# Side-chain recognition between an antibody Fv and a VRR-NUC domain protein

The target was a VRR-NUC domain-containing protein from Sphingobacterium: MSESKLQKSCVDWFKLRYENRGQGLIVSIPNEGRRNARTGGRLKGMGLKAGFPDLQILKSGDILFVEMKTTSSKSATSEKQDAMHGILRQLKHKVIVCRTFDQFTCVVDRFMGS

The starting binder was an antibody Fv: VH: QVQLQESGPGLVKPSETLSLTCTVSGFSMKYATVHWVRQAPGKGLEWLGVIVYIGYTTYNTPFTSRLTISVDTSKNQFSLKLSSVTAADTAVYYCARTRDNALAHWGQGTLVTVSS VL: EIVLTQSPDFQSVTPKEKVTITCRASQSVDINLHWYQQKPDQSPKLLIKHSWESESGIPSRFSGSGSGTDFTLTINSLEAEDAATYYCQQSFDSKETFGQGTKLEIK

The site comprised a target helix running from Glu79 to Gln90, a strand from Val95 to Cys98, a second helix bearing Gln103, Val107, Arg110 and Phe111, and adjoining loop residues such as Thr77, Lys94 and Arg99. Binder residues are marked heavy or light, and numbering is sequential along each chain, without an antibody scheme.

All structures and effects were computed, and none was measured by experiment. The starting Fv, the initial running best, could not be placed on the target with confidence.

1. Predicted affinity for the variant with heavy T58S, heavy N101T and light D30G went down. The mutations removed a methyl group in CDR-H2, exchanged an amide for a hydroxyl in CDR-H3 and deleted an acidic side chain in CDR-L1. With no reliable pose before or after, the loss could not be traced to any one of them.

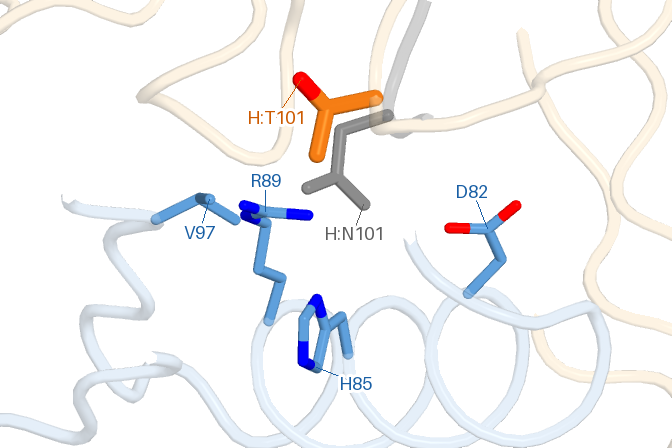
Heavy N101T is shown with the old side chain in gray, the new one in orange, and target Asp82, His85, Arg89 and Val97 in blue. These views use one predicted model apiece and draw its polar contacts as dashes; the text follows the consensus of the predictions, so the two can differ.

2. Computed affinity after heavy D100L, light D30F and light F92E stood about level with that of the running best. This candidate did adopt a defined pose. Light Phe30 lay against target Leu64, Ile96, Val107, Arg110 and Phe111, heavy Leu100 met target Thr77 and Val97, and light Glu92 formed a salt bridge with target Lys94. Gains and losses may have cancelled, and none of the mutations was kept.

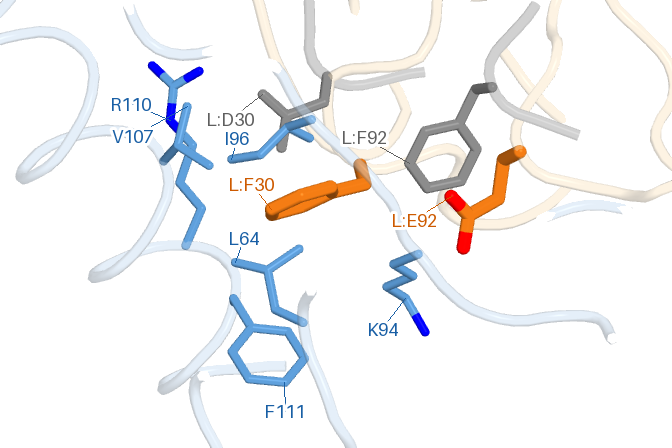
Light D30F and F92E are shown with target Leu64, Lys94, Ile96, Val107, Arg110 and Phe111.

3. For light D30Q, predicted affinity was essentially unaltered. A longer, neutral amide replaced the carboxylate, and the binding mode remained uncertain. Removing the charge at this CDR-L1 position was apparently not enough.

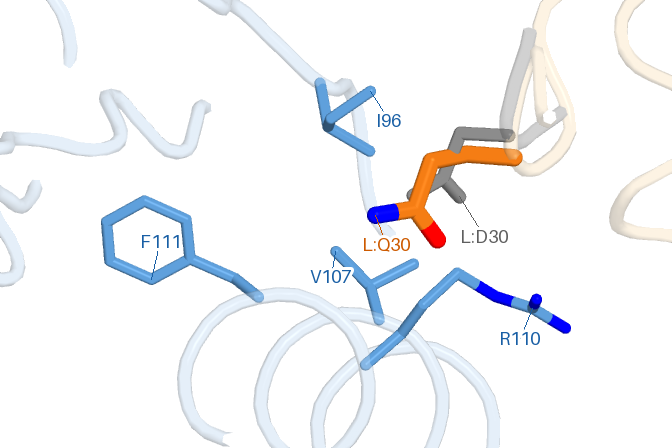
Light D30Q is shown with target Ile96, Val107, Arg110 and Phe111.

4. In the presence of heavy Y56T, heavy D100R and light F92E, modelled binding appeared diminished. The candidate gave up aromatic rings in CDR-H2 and CDR-L3 and reversed a charge in CDR-H3. No dependable contacts showed which change mattered.

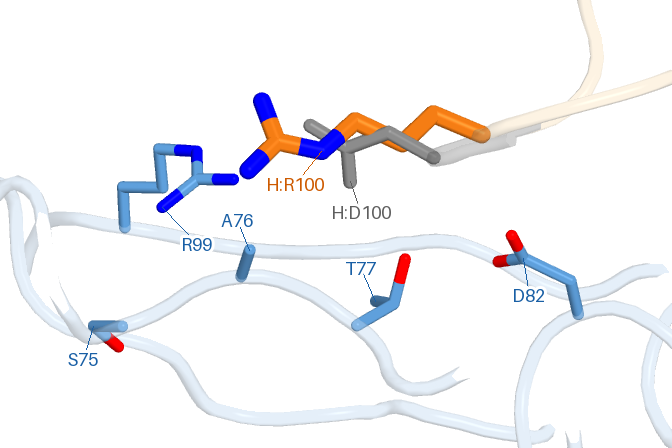
Heavy D100R is shown with target Ser75, Ala76, Thr77, Asp82 and Arg99.

5. Swapping in heavy T98A left the Fv a weaker predicted binder. Threonine's hydroxyl and branched shape may have supported the conformation of CDR-H3, although the complex was too uncertain to confirm this.

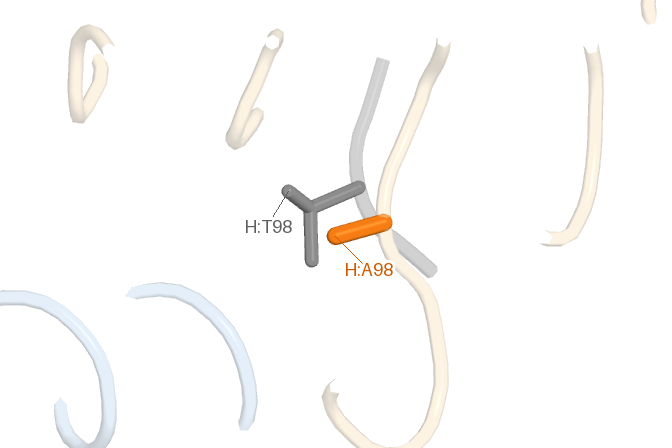
Heavy T98A is shown with no target residue near enough to draw.

6. The heavy R97Y variant was expected to bind less tightly than the running best. A neutral ring replaced a flexible cation at the base of CDR-H3. The arginine's charge or reach may have been useful, but neither design had a settled pose.

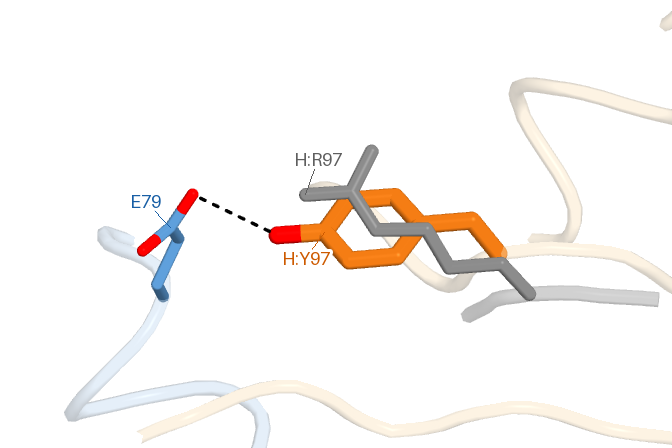
Heavy R97Y is shown with target Glu79.

7. Predicted affinity for the variant with heavy F27Q, Y53F and R99P fell. CDR-H1 lost a ring, CDR-H2 lost a hydroxyl, and CDR-H3 traded a cation for proline, which restricts the backbone. The placement stayed unresolved, leaving these effects inseparable.

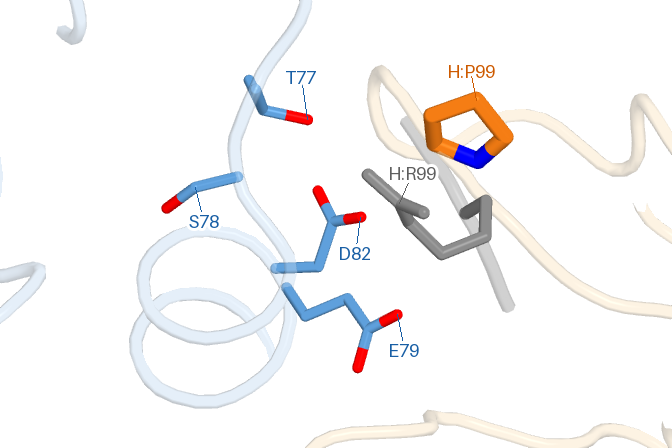
Heavy R99P is shown with target Thr77, Ser78, Glu79 and Asp82.

8. Computed affinity after heavy R99E stood below that of the running best. This charge reversal would plausibly be unwelcome at a site containing target Glu79 and Asp82, though no trustworthy pose supported that inference.

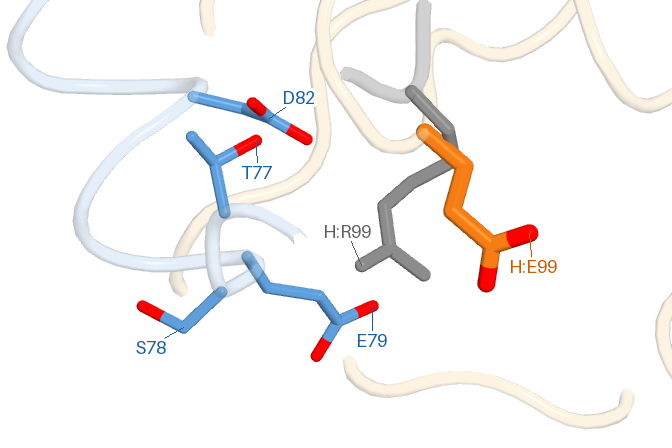
Heavy R99E is shown with target Thr77, Ser78, Glu79 and Asp82.

9. With heavy D100G, predicted affinity was about unchanged. The acidic side chain seemed dispensable in an Fv that still lacked a defined binding mode. The starting design remained the running best.

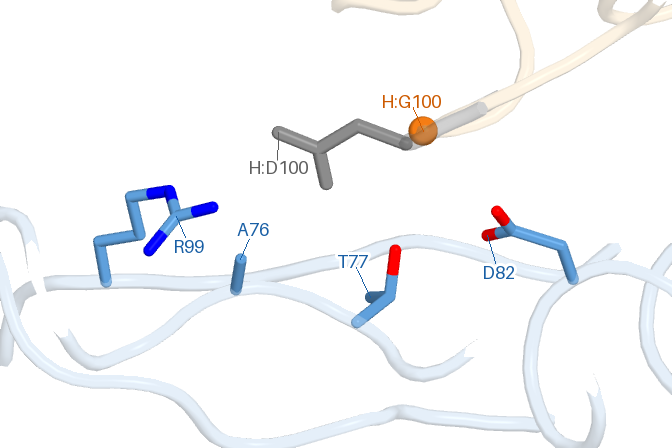
Heavy D100G is shown with target Ala76, Thr77, Asp82 and Arg99.

10. In the presence of light D30Y, modelled binding appeared greatly enhanced. The Fv now took a defined pose, with light Tyr30 resting on target Lys94, Ile96, Val107, Arg110 and Phe111. A broad ring suits such a patch, where nonpolar side chains adjoin the aliphatic stems of lysine and arginine. Aromatic packing probably explained the gain, since glutamine had not helped. Phenylalanine had reached the same patch without net benefit, but its companion mutations or its missing hydroxyl could account for that. This candidate became the running best.

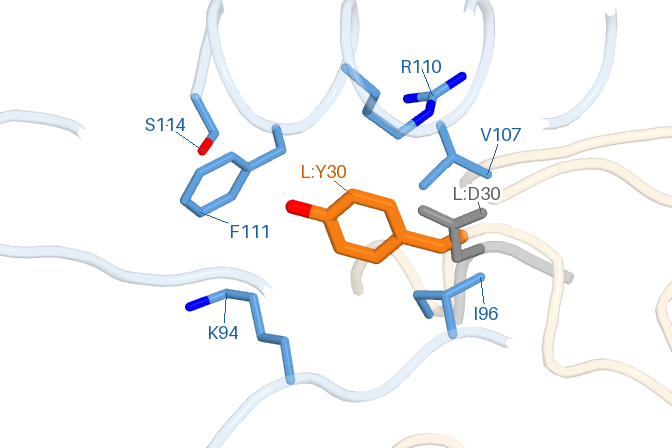
Light D30Y is shown with target Lys94, Ile96, Val107, Arg110 and Phe111.

11. Swapping in heavy N101D left the Fv an about equally good predicted binder. Heavy Asn101 had hydrogen-bonded to target Asp82, His85 and Arg89, whereas aspartate made a salt bridge to Arg89 alone. Contacts from heavy Thr57, Thr98 and Asp100 to target Gln90, Asp82 and Ala76, respectively, also disappeared. The ion pair seemed only to repay these losses, and the mutation was set aside.

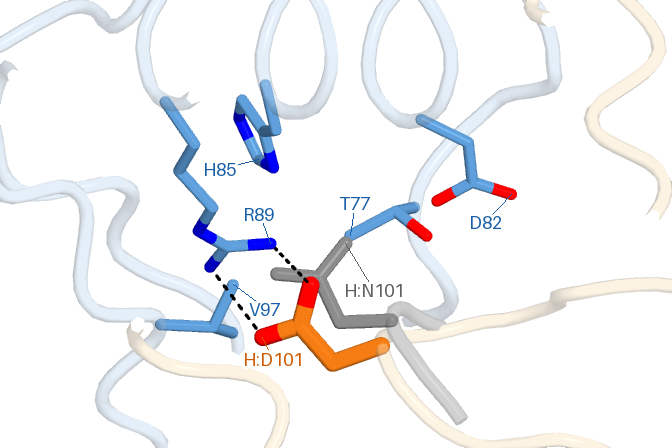
Heavy N101D is shown with target Thr77, Asp82, His85, Arg89 and Val97.

12. The light I31F variant was expected to bind about as well as the running best. Isoleucine had touched target Ile96 and Val107, while the larger ring lay along target Gln103, Cys106 and Val107. Neighboring light Tyr30 lost target Lys94. The added bulk appeared merely to redistribute packing and was not retained.

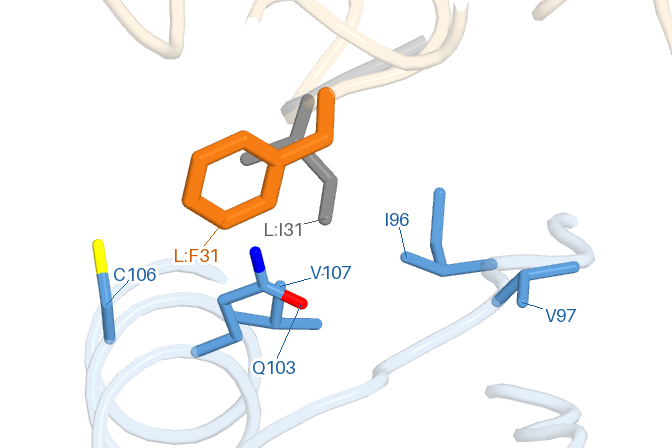
Light I31F is shown with target Ile96, Gln103, Cys106 and Val107.

13. Predicted affinity for the light S51A variant stayed about the same. Neither side chain made lasting contact with the target, so this CDR-L2 hydroxyl probably contributed little. Serine was kept.

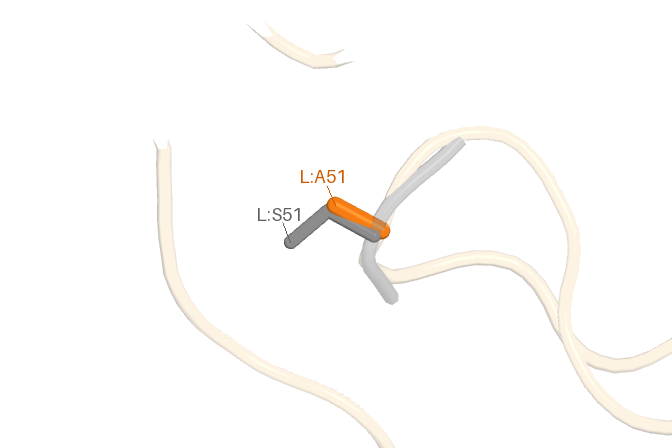
Light S51A is shown with no target residue near enough to draw.

14. Computed affinity after heavy Y31W, heavy R99Y and light I31M stood roughly level with that of the running best. Heavy Trp31 covered target Glu79 and Lys80, as tyrosine had. Heavy Arg99 had bonded to the backbone of target Thr77, leaned on Glu79 and paired with Asp82, whereas its replacement only met target Ala76. Light Met31 exchanged target Ile96 and Val107 for Gln103. Elsewhere, heavy Thr58 gained packing on target Gln90, while backbone hydrogen bonds from heavy Thr57 and Asp100 were lost. The contacts did not explain why so much loss was tolerated, and the running best stayed as it was.

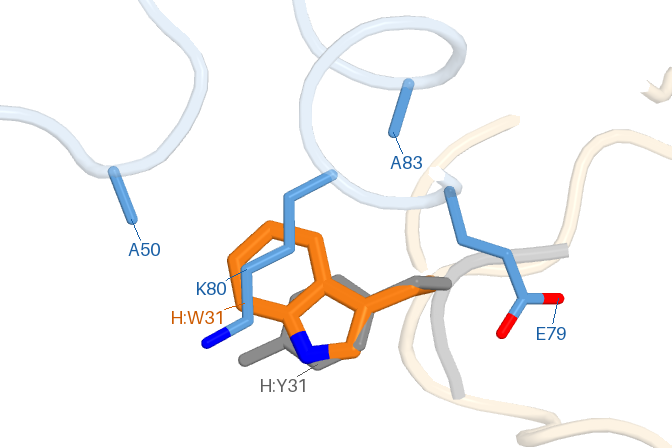
Heavy Y31W is shown with target Ala50, Glu79, Lys80 and Ala83.

15. For heavy Y56R, predicted affinity was improved. Both side chains lay against target Ile87, which arginine can do through its methylene stem, and heavy Thr57 lost its backbone hydrogen bond to target Gln90. These contacts offered no clear reason for the gain. The mutation joined light D30Y in the running best.

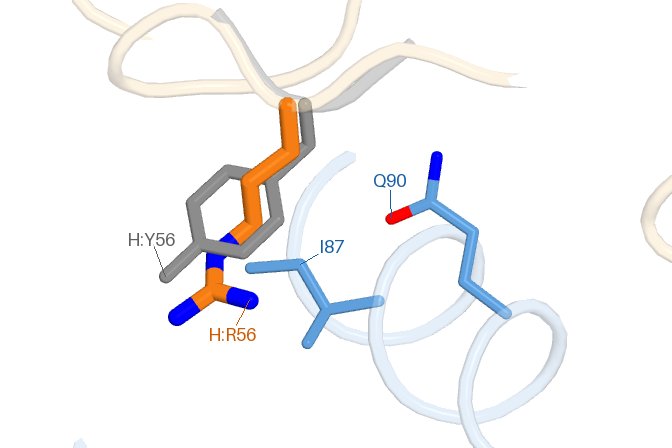
Heavy Y56R is shown with target Ile87 and Gln90.

16. In the presence of heavy N101D, light E53I and light S94A, modelled binding appeared enhanced. Heavy Asp101 again traded hydrogen bonds for a salt bridge with target Arg89. Light Ile53 gave up glutamate's salt bridge to target Arg99 but still packed there and also reached Gln103. Light Ala94 touched target Arg89 and Gln90, as serine had. Light Ile31 and His50 gained contacts with target Gln103, while light Trp52 left target Arg99 and heavy Thr98 left target Asp82. Closer engagement of Gln103 was a plausible cause, since heavy N101D alone had been neutral in an earlier background, but no single mutation could be credited. All three were carried forward.

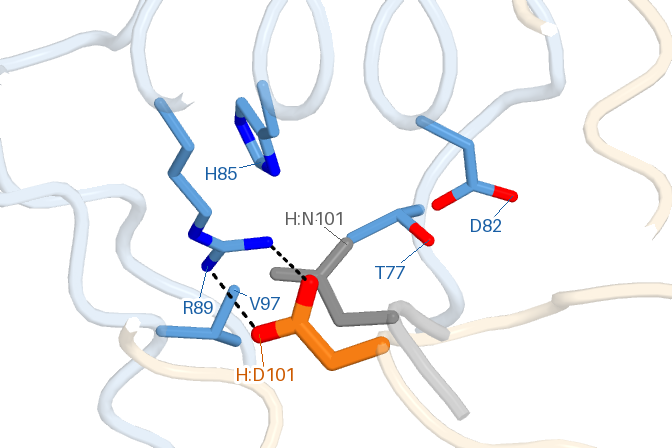
Heavy N101D is shown with target Thr77, Asp82, His85, Arg89 and Val97.

17. Swapping in heavy Y31V, heavy T33Q and light Y30N left the Fv a far weaker predicted binder. Heavy Val31 still met target Glu79 and Lys80, and heavy Gln33 bonded to the backbone of target Asp82, a residue that threonine had only grazed. Light Asn30 kept target Ile96 and Val107 but lost Lys94, Arg110 and Phe111. Uncovering that patch was the likeliest cause, although the heavy mutations may have contributed. The candidate was dropped.

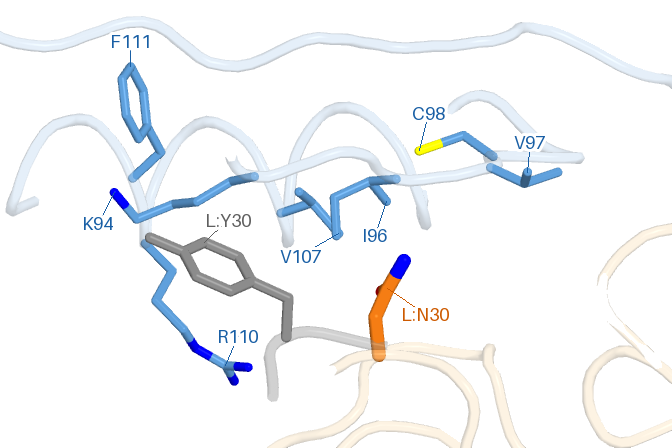
Light Y30N is shown with target Lys94, Ile96, Val107, Arg110 and Phe111.

The best design overall was candidate 16, which carried heavy Y56R and N101D with light D30Y, E53I and S94A. It had a confidently modelled interface and was predicted to bind far better than the starting Fv.

Its sequence was: VH: QVQLQESGPGLVKPSETLSLTCTVSGFSMKYATVHWVRQAPGKGLEWLGVIVYIGRTTYNTPFTSRLTISVDTSKNQFSLKLSSVTAADTAVYYCARTRDDALAHWGQGTLVTVSS VL: EIVLTQSPDFQSVTPKEKVTITCRASQSVYINLHWYQQKPDQSPKLLIKHSWISESGIPSRFSGSGSGTDFTLTINSLEAEDAATYYCQQSFDAKETFGQGTKLEIK

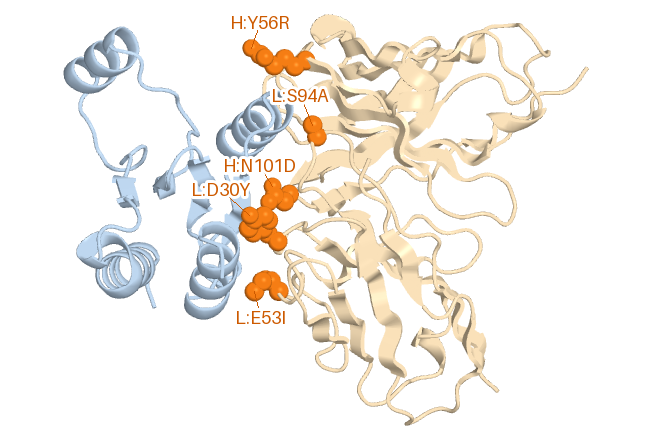
The final complex is shown with the target in pale blue, the binder in pale orange and the side chains that differ from the start as orange spheres.

The predictions favored, above all, tyrosine at light 30, spread over target Ile96, Val107 and Phe111 and the flanking Lys94 and Arg110. Light Ile31 and Phe92 extended this nonpolar contact. Light Ile53, favored as part of a group of mutations, joined light His50 and Trp52 around target Gln103.

On the heavy chain, the favored design matched charges: Arg97, Arg99, Asp100 and Asp101 paired with target Glu79, Asp82, Arg99 and Arg89, respectively. Not every pair seemed essential, since asparagine served at heavy 101 and tyrosine was tolerated at heavy 99 in combination. Arginine was preferred to tyrosine at heavy 56, beside target Ile87.

The predictions argued against small or nonaromatic polar residues at light 30, glutamate at heavy 99, tyrosine at heavy 97 and alanine at heavy 98, and they gave no reward for extra bulk at light 31.